Designing a minibinder for a Mucilaginibacter viral A-type inclusion protein

The binder covers a largely helical surface of the target, where methionines and aromatic residues lie among acidic and polar side chains beside a loop. Everything said here about structure and binding comes from computational prediction, not measurement.

Target sequence: MKNLKYILAITVLGGTLAQACKQEVSYKQVREEVITLHDKLMADDEKIMDHRLKLDTLISPAILTKIKTDKPETDTAKLHADVNNLRVEMYMAGNNMSEWMQKFQPEQDGKSNAEAVAYFEGEKQKVKSLDSLYTSLLEQSNGYLKKYNIKVDTALGEHHHMEM

Starting binder, 76 residues: GVEAEAEFLRALLGFILRRIREDPEGEARLFRRLLRRMRRNPEVRAELMRDPEFREKAERARRILREAGYGELVRD

Here is the predicted structure of the unmutated complex.
């Protein structure tokens, strides 16, 4: 009945596309896809921040000494360097997110539906690239934390697992 | 509408606050861009200024940045 397929009844405000024309993909649908992907990225960025703290603990002198004592063949200088580089890469991914967020234009006033769809399809690809980067960094971080038995928060989330 | 822009700027402010203590200079520049974006769209600015949570977060960001020496970058 009305609509809703949301189309955007709204498009009805723009004139009658629902009456005479075949329904096109609404730019609002594509925008929602971009925003949904970005919401996932915001949640993953919280995990990135948590993982960076845990990686910092892993490469602390006390923990590296314990690792070396338990398994003397471990190259702890290389472990320190590799984990620190990962921590830097994780921070830099946040800078990539910042650059995208400051440029993103969720309102496309003055553009046709087709122009807005093209814009949001392009932005969707950029957000997918950020998602791939975040996923890869979280996988690498999980590999280190799991290998050395450093607990990570789950989706059900323990807070504050700072051991004193 | 303005709703999508306002929601996105709320998310941007939350992202700024998450990183602000580690990199106050970088986040000051991003916060200044957020403020500029609000000035360019008065309806969005009005929507955000009616939101007490947004106002509190923006004031918190401004206070942190002022304490870190970046108060001039983030004046309204």

Each design makes one mutation in the reference, the best binder so far, and is compared with it.

Is R45E predicted to make this a better binder?

Result: Yes, it is. Binder position 45, in helix 3, has no steady contact with the target as either arginine or glutamate. Elsewhere, binder R18 loses its hydrogen bond to the backbone of target M42, so the contacts do not explain the gain. R45E is carried forward in the reference.

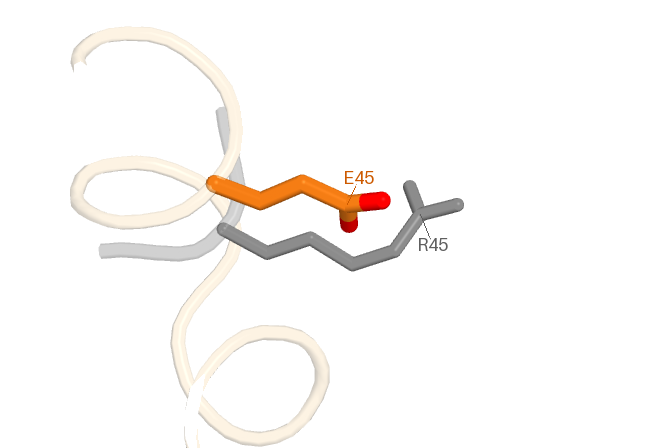
R45E, with no target residue near enough to draw; close-ups show the old side chain in gray, the new in orange and target residues in blue. Only one of the repeated predictions is pictured each time, with dashes for its possible hydrogen bonds; the text counts only contacts that most of the models share.

What does R18L do to the modelled interaction with the target?

Result: It loosens the interaction. In binder helix 1, R18 forms salt bridges with target D45 and E46. Leucine lies against target P106 instead, in a shifted pose where binder E5 no longer touches that proline. Losing the positive charge beside an acidic patch probably accounts for the decline.

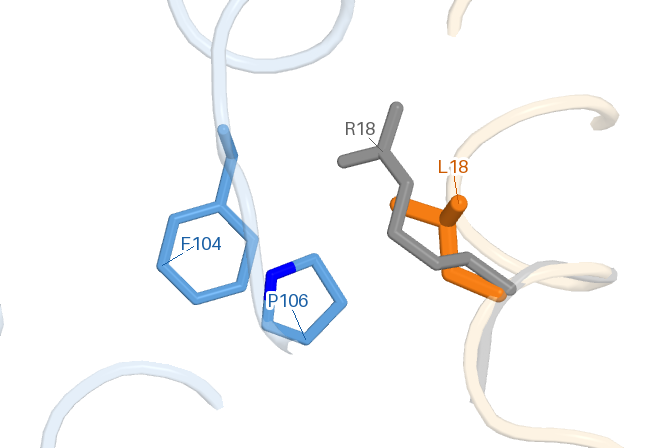
R18L with target F104 and P106, the old binder overlaid on the new pose.

Is F15T predicted to strengthen or weaken binding?

Result: It is predicted to weaken it greatly. F15, in binder helix 1, nestles among target M42, D45, G94, M97, S98 and M101. With threonine, the binder cannot be placed reliably. A small polar side chain presumably cannot fill this methionine-rich hollow as the aromatic ring does.

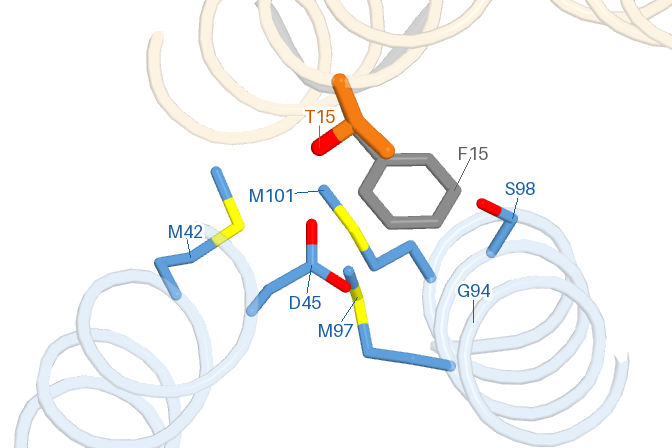
F15T with target M42, D45, G94, M97, S98 and M101.

Does the A11S variant hold on to the target more tightly?

Result: Seemingly yes, by prediction. Alanine in binder helix 1 only grazes target M42 and M101, and serine brushes H38 as well. Binder R18 regains its hydrogen bond to the M42 backbone, while binder R19 loses contact with target Y91. The helix may settle slightly differently, though these mixed changes give no clear cause. A11S joins R45E in the reference.

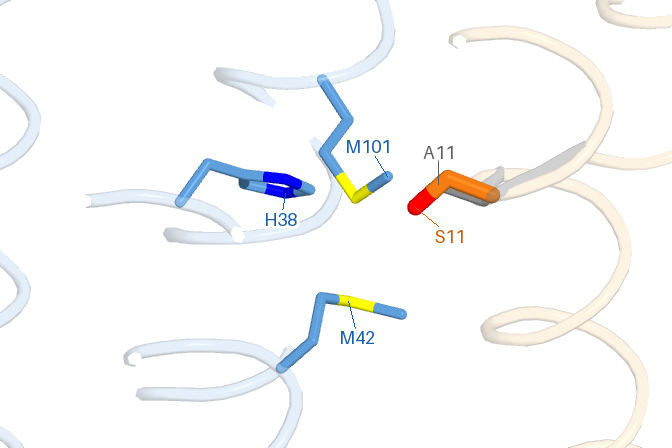
A11S with target H38, M42 and M101.

Is binding expected to be tighter or looser after R18Y?

Result: Much looser. Binder R18 pairs with target D45, hydrogen-bonds to the M42 backbone and rests against E46 and M49. Tyrosine ends up in a different pose, hydrogen-bonding to target R31 and touching I35 and P106. Its neutral ring apparently cannot replace arginine at the acidic patch.

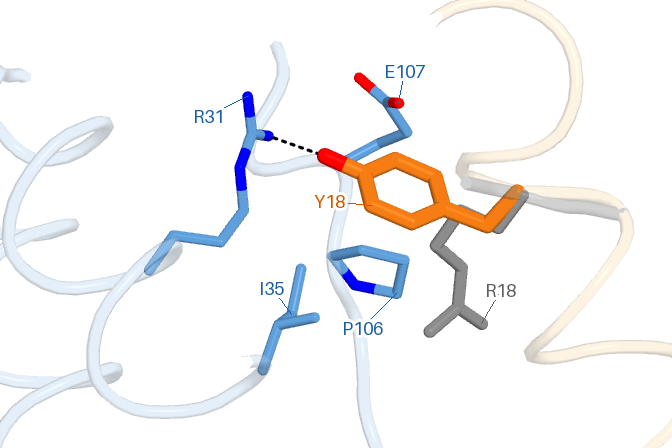
R18Y with target R31, I35, P106 and E107, the old binder overlaid on the new pose.

Does R18I improve the modelled complementarity at the interface?

Result: No, predicted binding worsens sharply. The arginine's links to target D45 and M42 disappear, and isoleucine meets target F104 and P106 in an altered pose. Leucine, tyrosine and isoleucine all move the binder, suggesting that R18 helps fix its orientation.

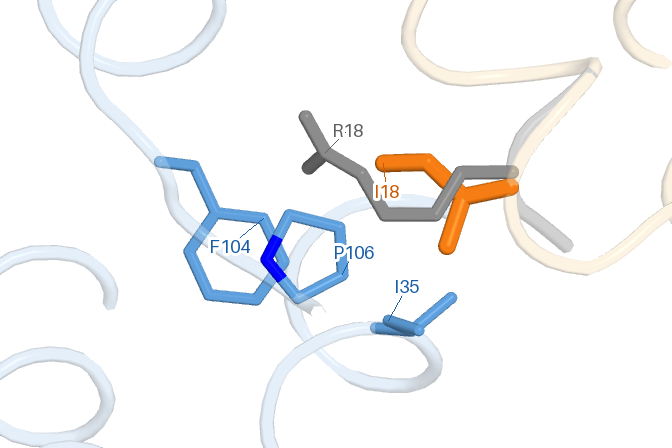
R18I with target I35, F104 and P106, the old binder overlaid on the new pose.

Does G1K make this a better binder in the prediction?

Result: No, it is about the same. The binder's first residue skims target E107 and D109 as glycine, and only E107 as lysine. Binder E5 loses a backbone hydrogen bond with E107. Lysine forms no salt bridge despite the nearby acids, perhaps because the chain end is mobile. The reference keeps G1.

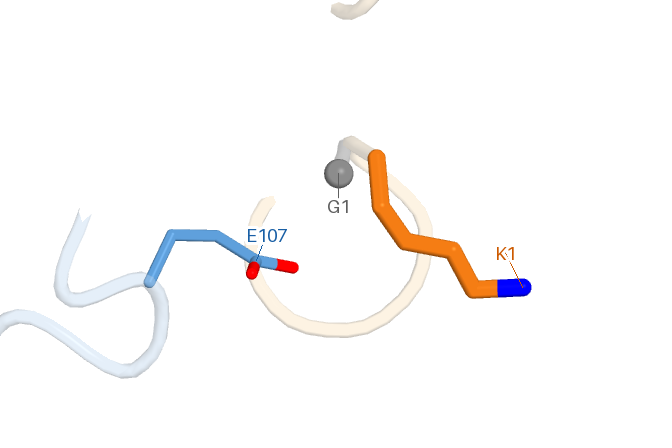
G1K with target E107.

Say what L30R does to the predicted interaction.

Result: It tightens the interaction. L30, in binder helix 2, leans on target Q102. Arginine keeps that contact and adds packing with S98, a salt bridge with E99 and a backbone hydrogen bond with Q102. Binder L12 also reaches Q102, while binder A4 leaves target R31. This polar patch seems to suit a hydrogen-bond donor better than leucine. L30R is carried forward with R45E and A11S.

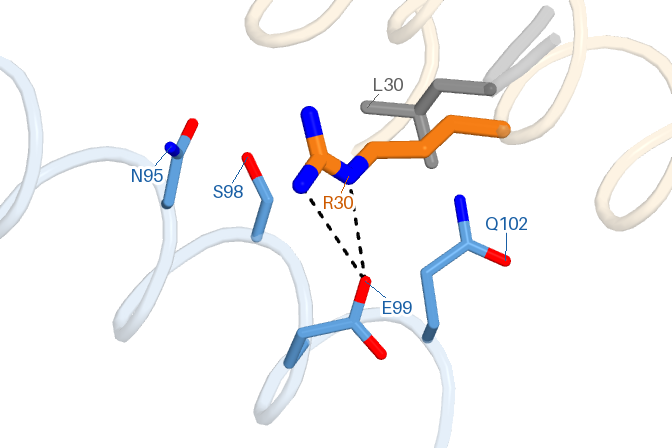
L30R with target N95, S98, E99 and Q102.

Is the R37Y variant predicted to bind more strongly or more weakly?

Result: Far more weakly. R37, in binder helix 2, hydrogen-bonds to the backbone of target M101, Q102 and F104, where a helix gives way to a loop. The tyrosine variant yields no trustworthy arrangement. Arginine can donate to several carbonyl oxygens at once, which a lone hydroxyl probably cannot match.

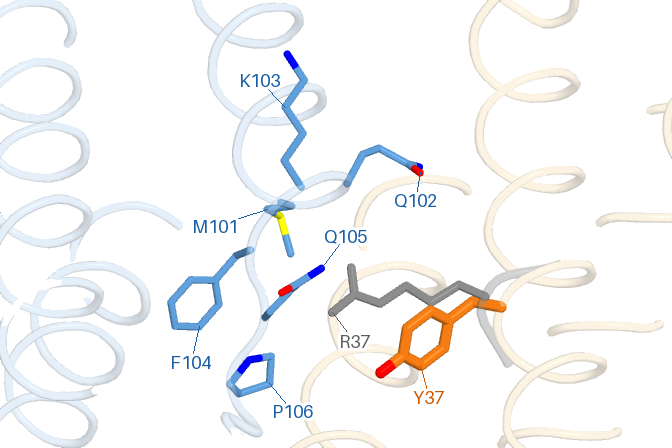
R37Y, overlaid on the earlier pose, with target M101, Q102, F104 and their neighbors.

Does the L34Q variant grip the target more tightly?

Result: Seemingly not; its predicted grip loosens a great deal. Either residue, in binder helix 2, makes only glancing contact with target Q102. The losses lie elsewhere: binder G1's backbone hydrogen bond with target D109, A4's packing against target E107, and R18's bond to the target M42 backbone. Leucine may support the binder's own fold and so position helix 1.

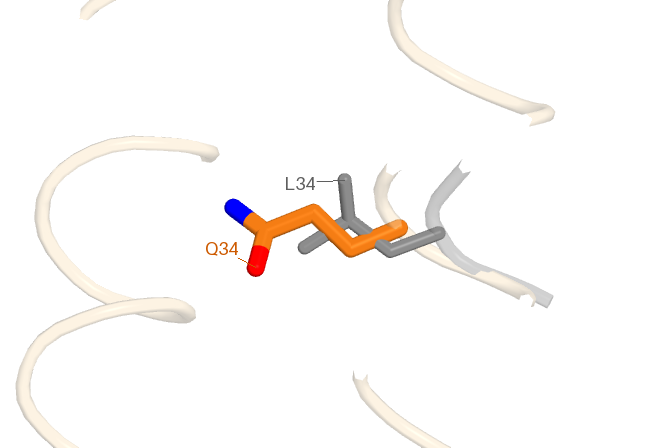
L34Q, with no target residue near enough to draw.

Tighter or looser predicted binding after E22A?

Result: Neither, really. E22, in binder helix 1, forms a salt bridge with target R52 and lies against Y91, whereas alanine makes no lasting contact. The pairing may add little because water competes for exposed charges. The reference keeps E22.

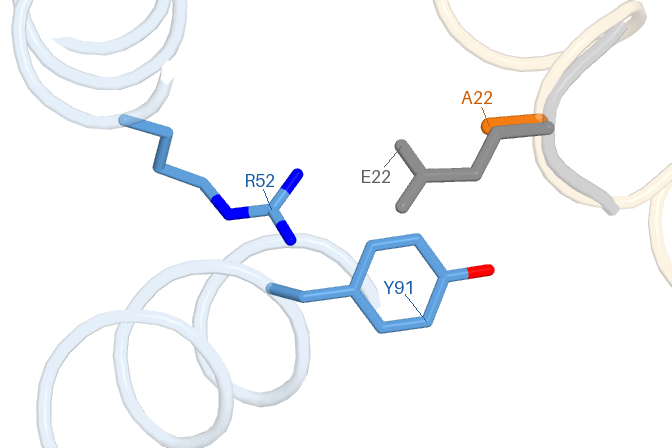
E22A with target R52 and Y91.

Does A4E improve the modelled fit to the target?

Result: No, predicted binding is essentially unchanged. A4, early in binder helix 1, touches target E107 and shares a backbone hydrogen bond with it. Glutamate instead pairs with target R52 and contacts Y91, in a different pose. A similar outcome can therefore hide a rearranged interface. The reference keeps A4.

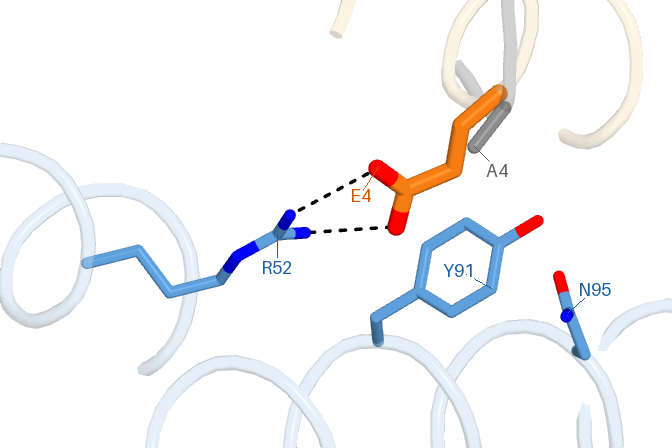
A4E with target R52, Y91 and N95, the old binder overlaid on the new pose.

Is E22N expected to make this a better binder?

Result: No, it is much the same. Asparagine gives up the salt bridge with target R52 and only brushes Y91. As with alanine, the binder seems to manage without that charge pair, and the reference stays as it is.

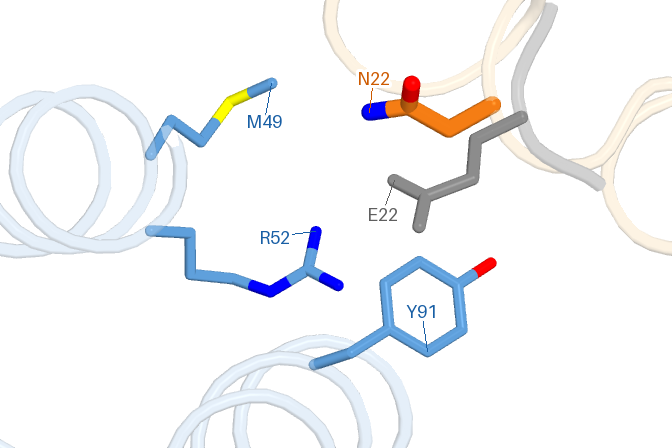
E22N with target M49, R52 and Y91.

What does R30E do to the computed interaction?

Result: It loosens the interaction severely. Binder R30 engages target S98, E99 and Q102. Glutamate, in a changed pose, touches target M92 and hydrogen-bonds to N95. Repulsion from E99 is a plausible cause.

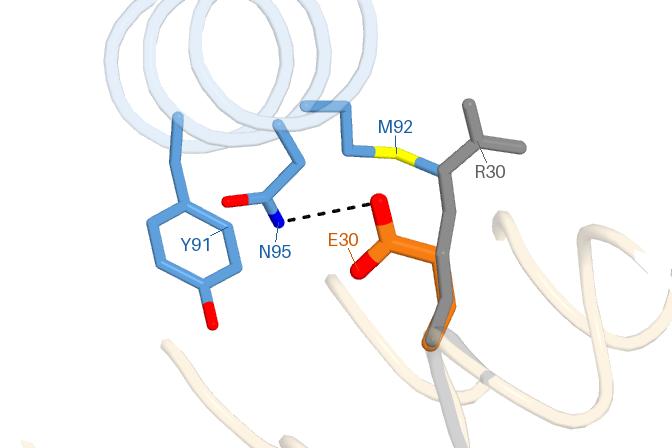
R30E with target Y91, M92 and N95, the old binder overlaid on the new pose.

Is R30N predicted to strengthen or weaken binding?

Result: Neither; predicted binding stays about the same. Asparagine loses the salt bridge with target E99 but hydrogen-bonds to S98 and retains the backbone bond with Q102. Binder R33 loses its hydrogen bond to Q102. Position 30 thus appears to need polar contacts more than a positive charge. The reference keeps R30.

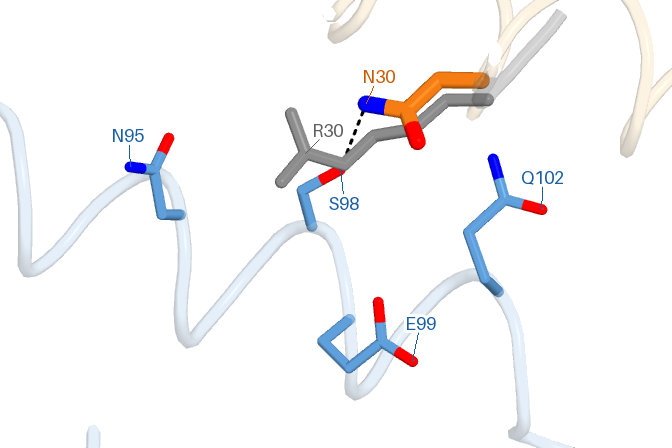
R30N with target N95, S98, E99 and Q102.

Does the R33K variant hold the target more tightly?

Result: Seemingly not; its predicted grip stays similar. R33, in binder helix 2, pairs with target E99 and both touches and hydrogen-bonds to Q102. Lysine keeps only the packing against Q102, so those polar links look dispensable. The reference keeps R33.

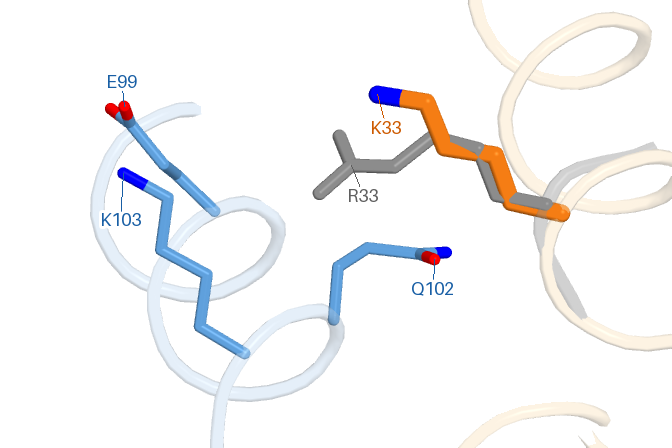
R33K with target E99, Q102 and K103.

Is modelled binding tighter or looser after F15D?

Result: Far looser. Phenylalanine sits against target M42, D45, M97, S98 and M101, while the aspartate variant has no dependable placement. Like threonine, aspartate is probably too small and polar for the hollow, and it would also bring a negative charge near target D45.

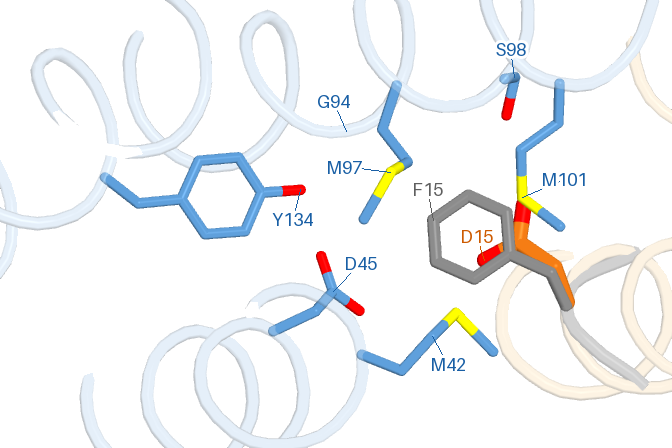
F15D, overlaid on the earlier pose, with target M42, D45, M97, S98, M101 and nearby residues.

The best design overall combines A11S, L30R and R45E. Its interface is predicted with confidence, and its computed binding is far better than that of the starting binder.

Final binder: GVEAEAEFLRSLLGFILRRIREDPEGEARRFRRLLRRMRRNPEVEAELMRDPEFREKAERARRILREAGYGELVRD

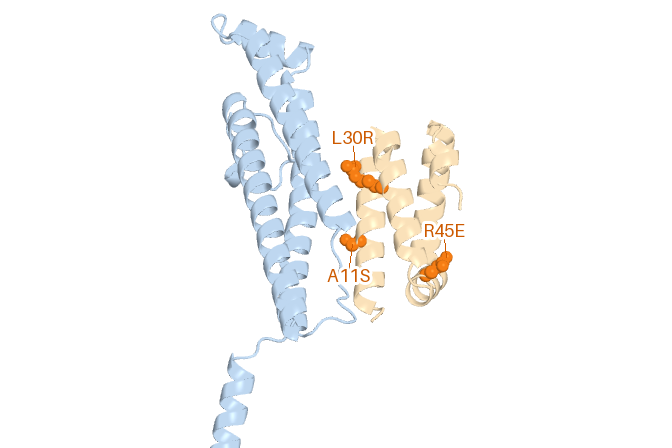
The final complex, with the target in pale blue, the binder in pale orange and the side chains that differ from the start as orange spheres.

For this target, the predictions favor a large hydrophobic side chain, here phenylalanine, at binder position 15, among target M42, M97 and M101. Binder F8 and L12 extend that packing around M101, although neither was varied. Arginine is favored at 18, facing target D45 and E46, and at 37, facing the backbone of target M101, Q102 and F104. Position 30 does best with a hydrogen-bond donor, arginine or asparagine, near target S98 and Q102. Leucine at 34, serine at 11 and glutamate at 45 are also favored despite little or no direct contact.

Binder positions 1, 22 and 33 tolerate the substitutions tried, as does 4, though with a different pose. The predictions argue against small polar residues at 15, hydrophobic or aromatic replacements at 18, a negative charge at 30, glutamine at 34 and tyrosine at 37.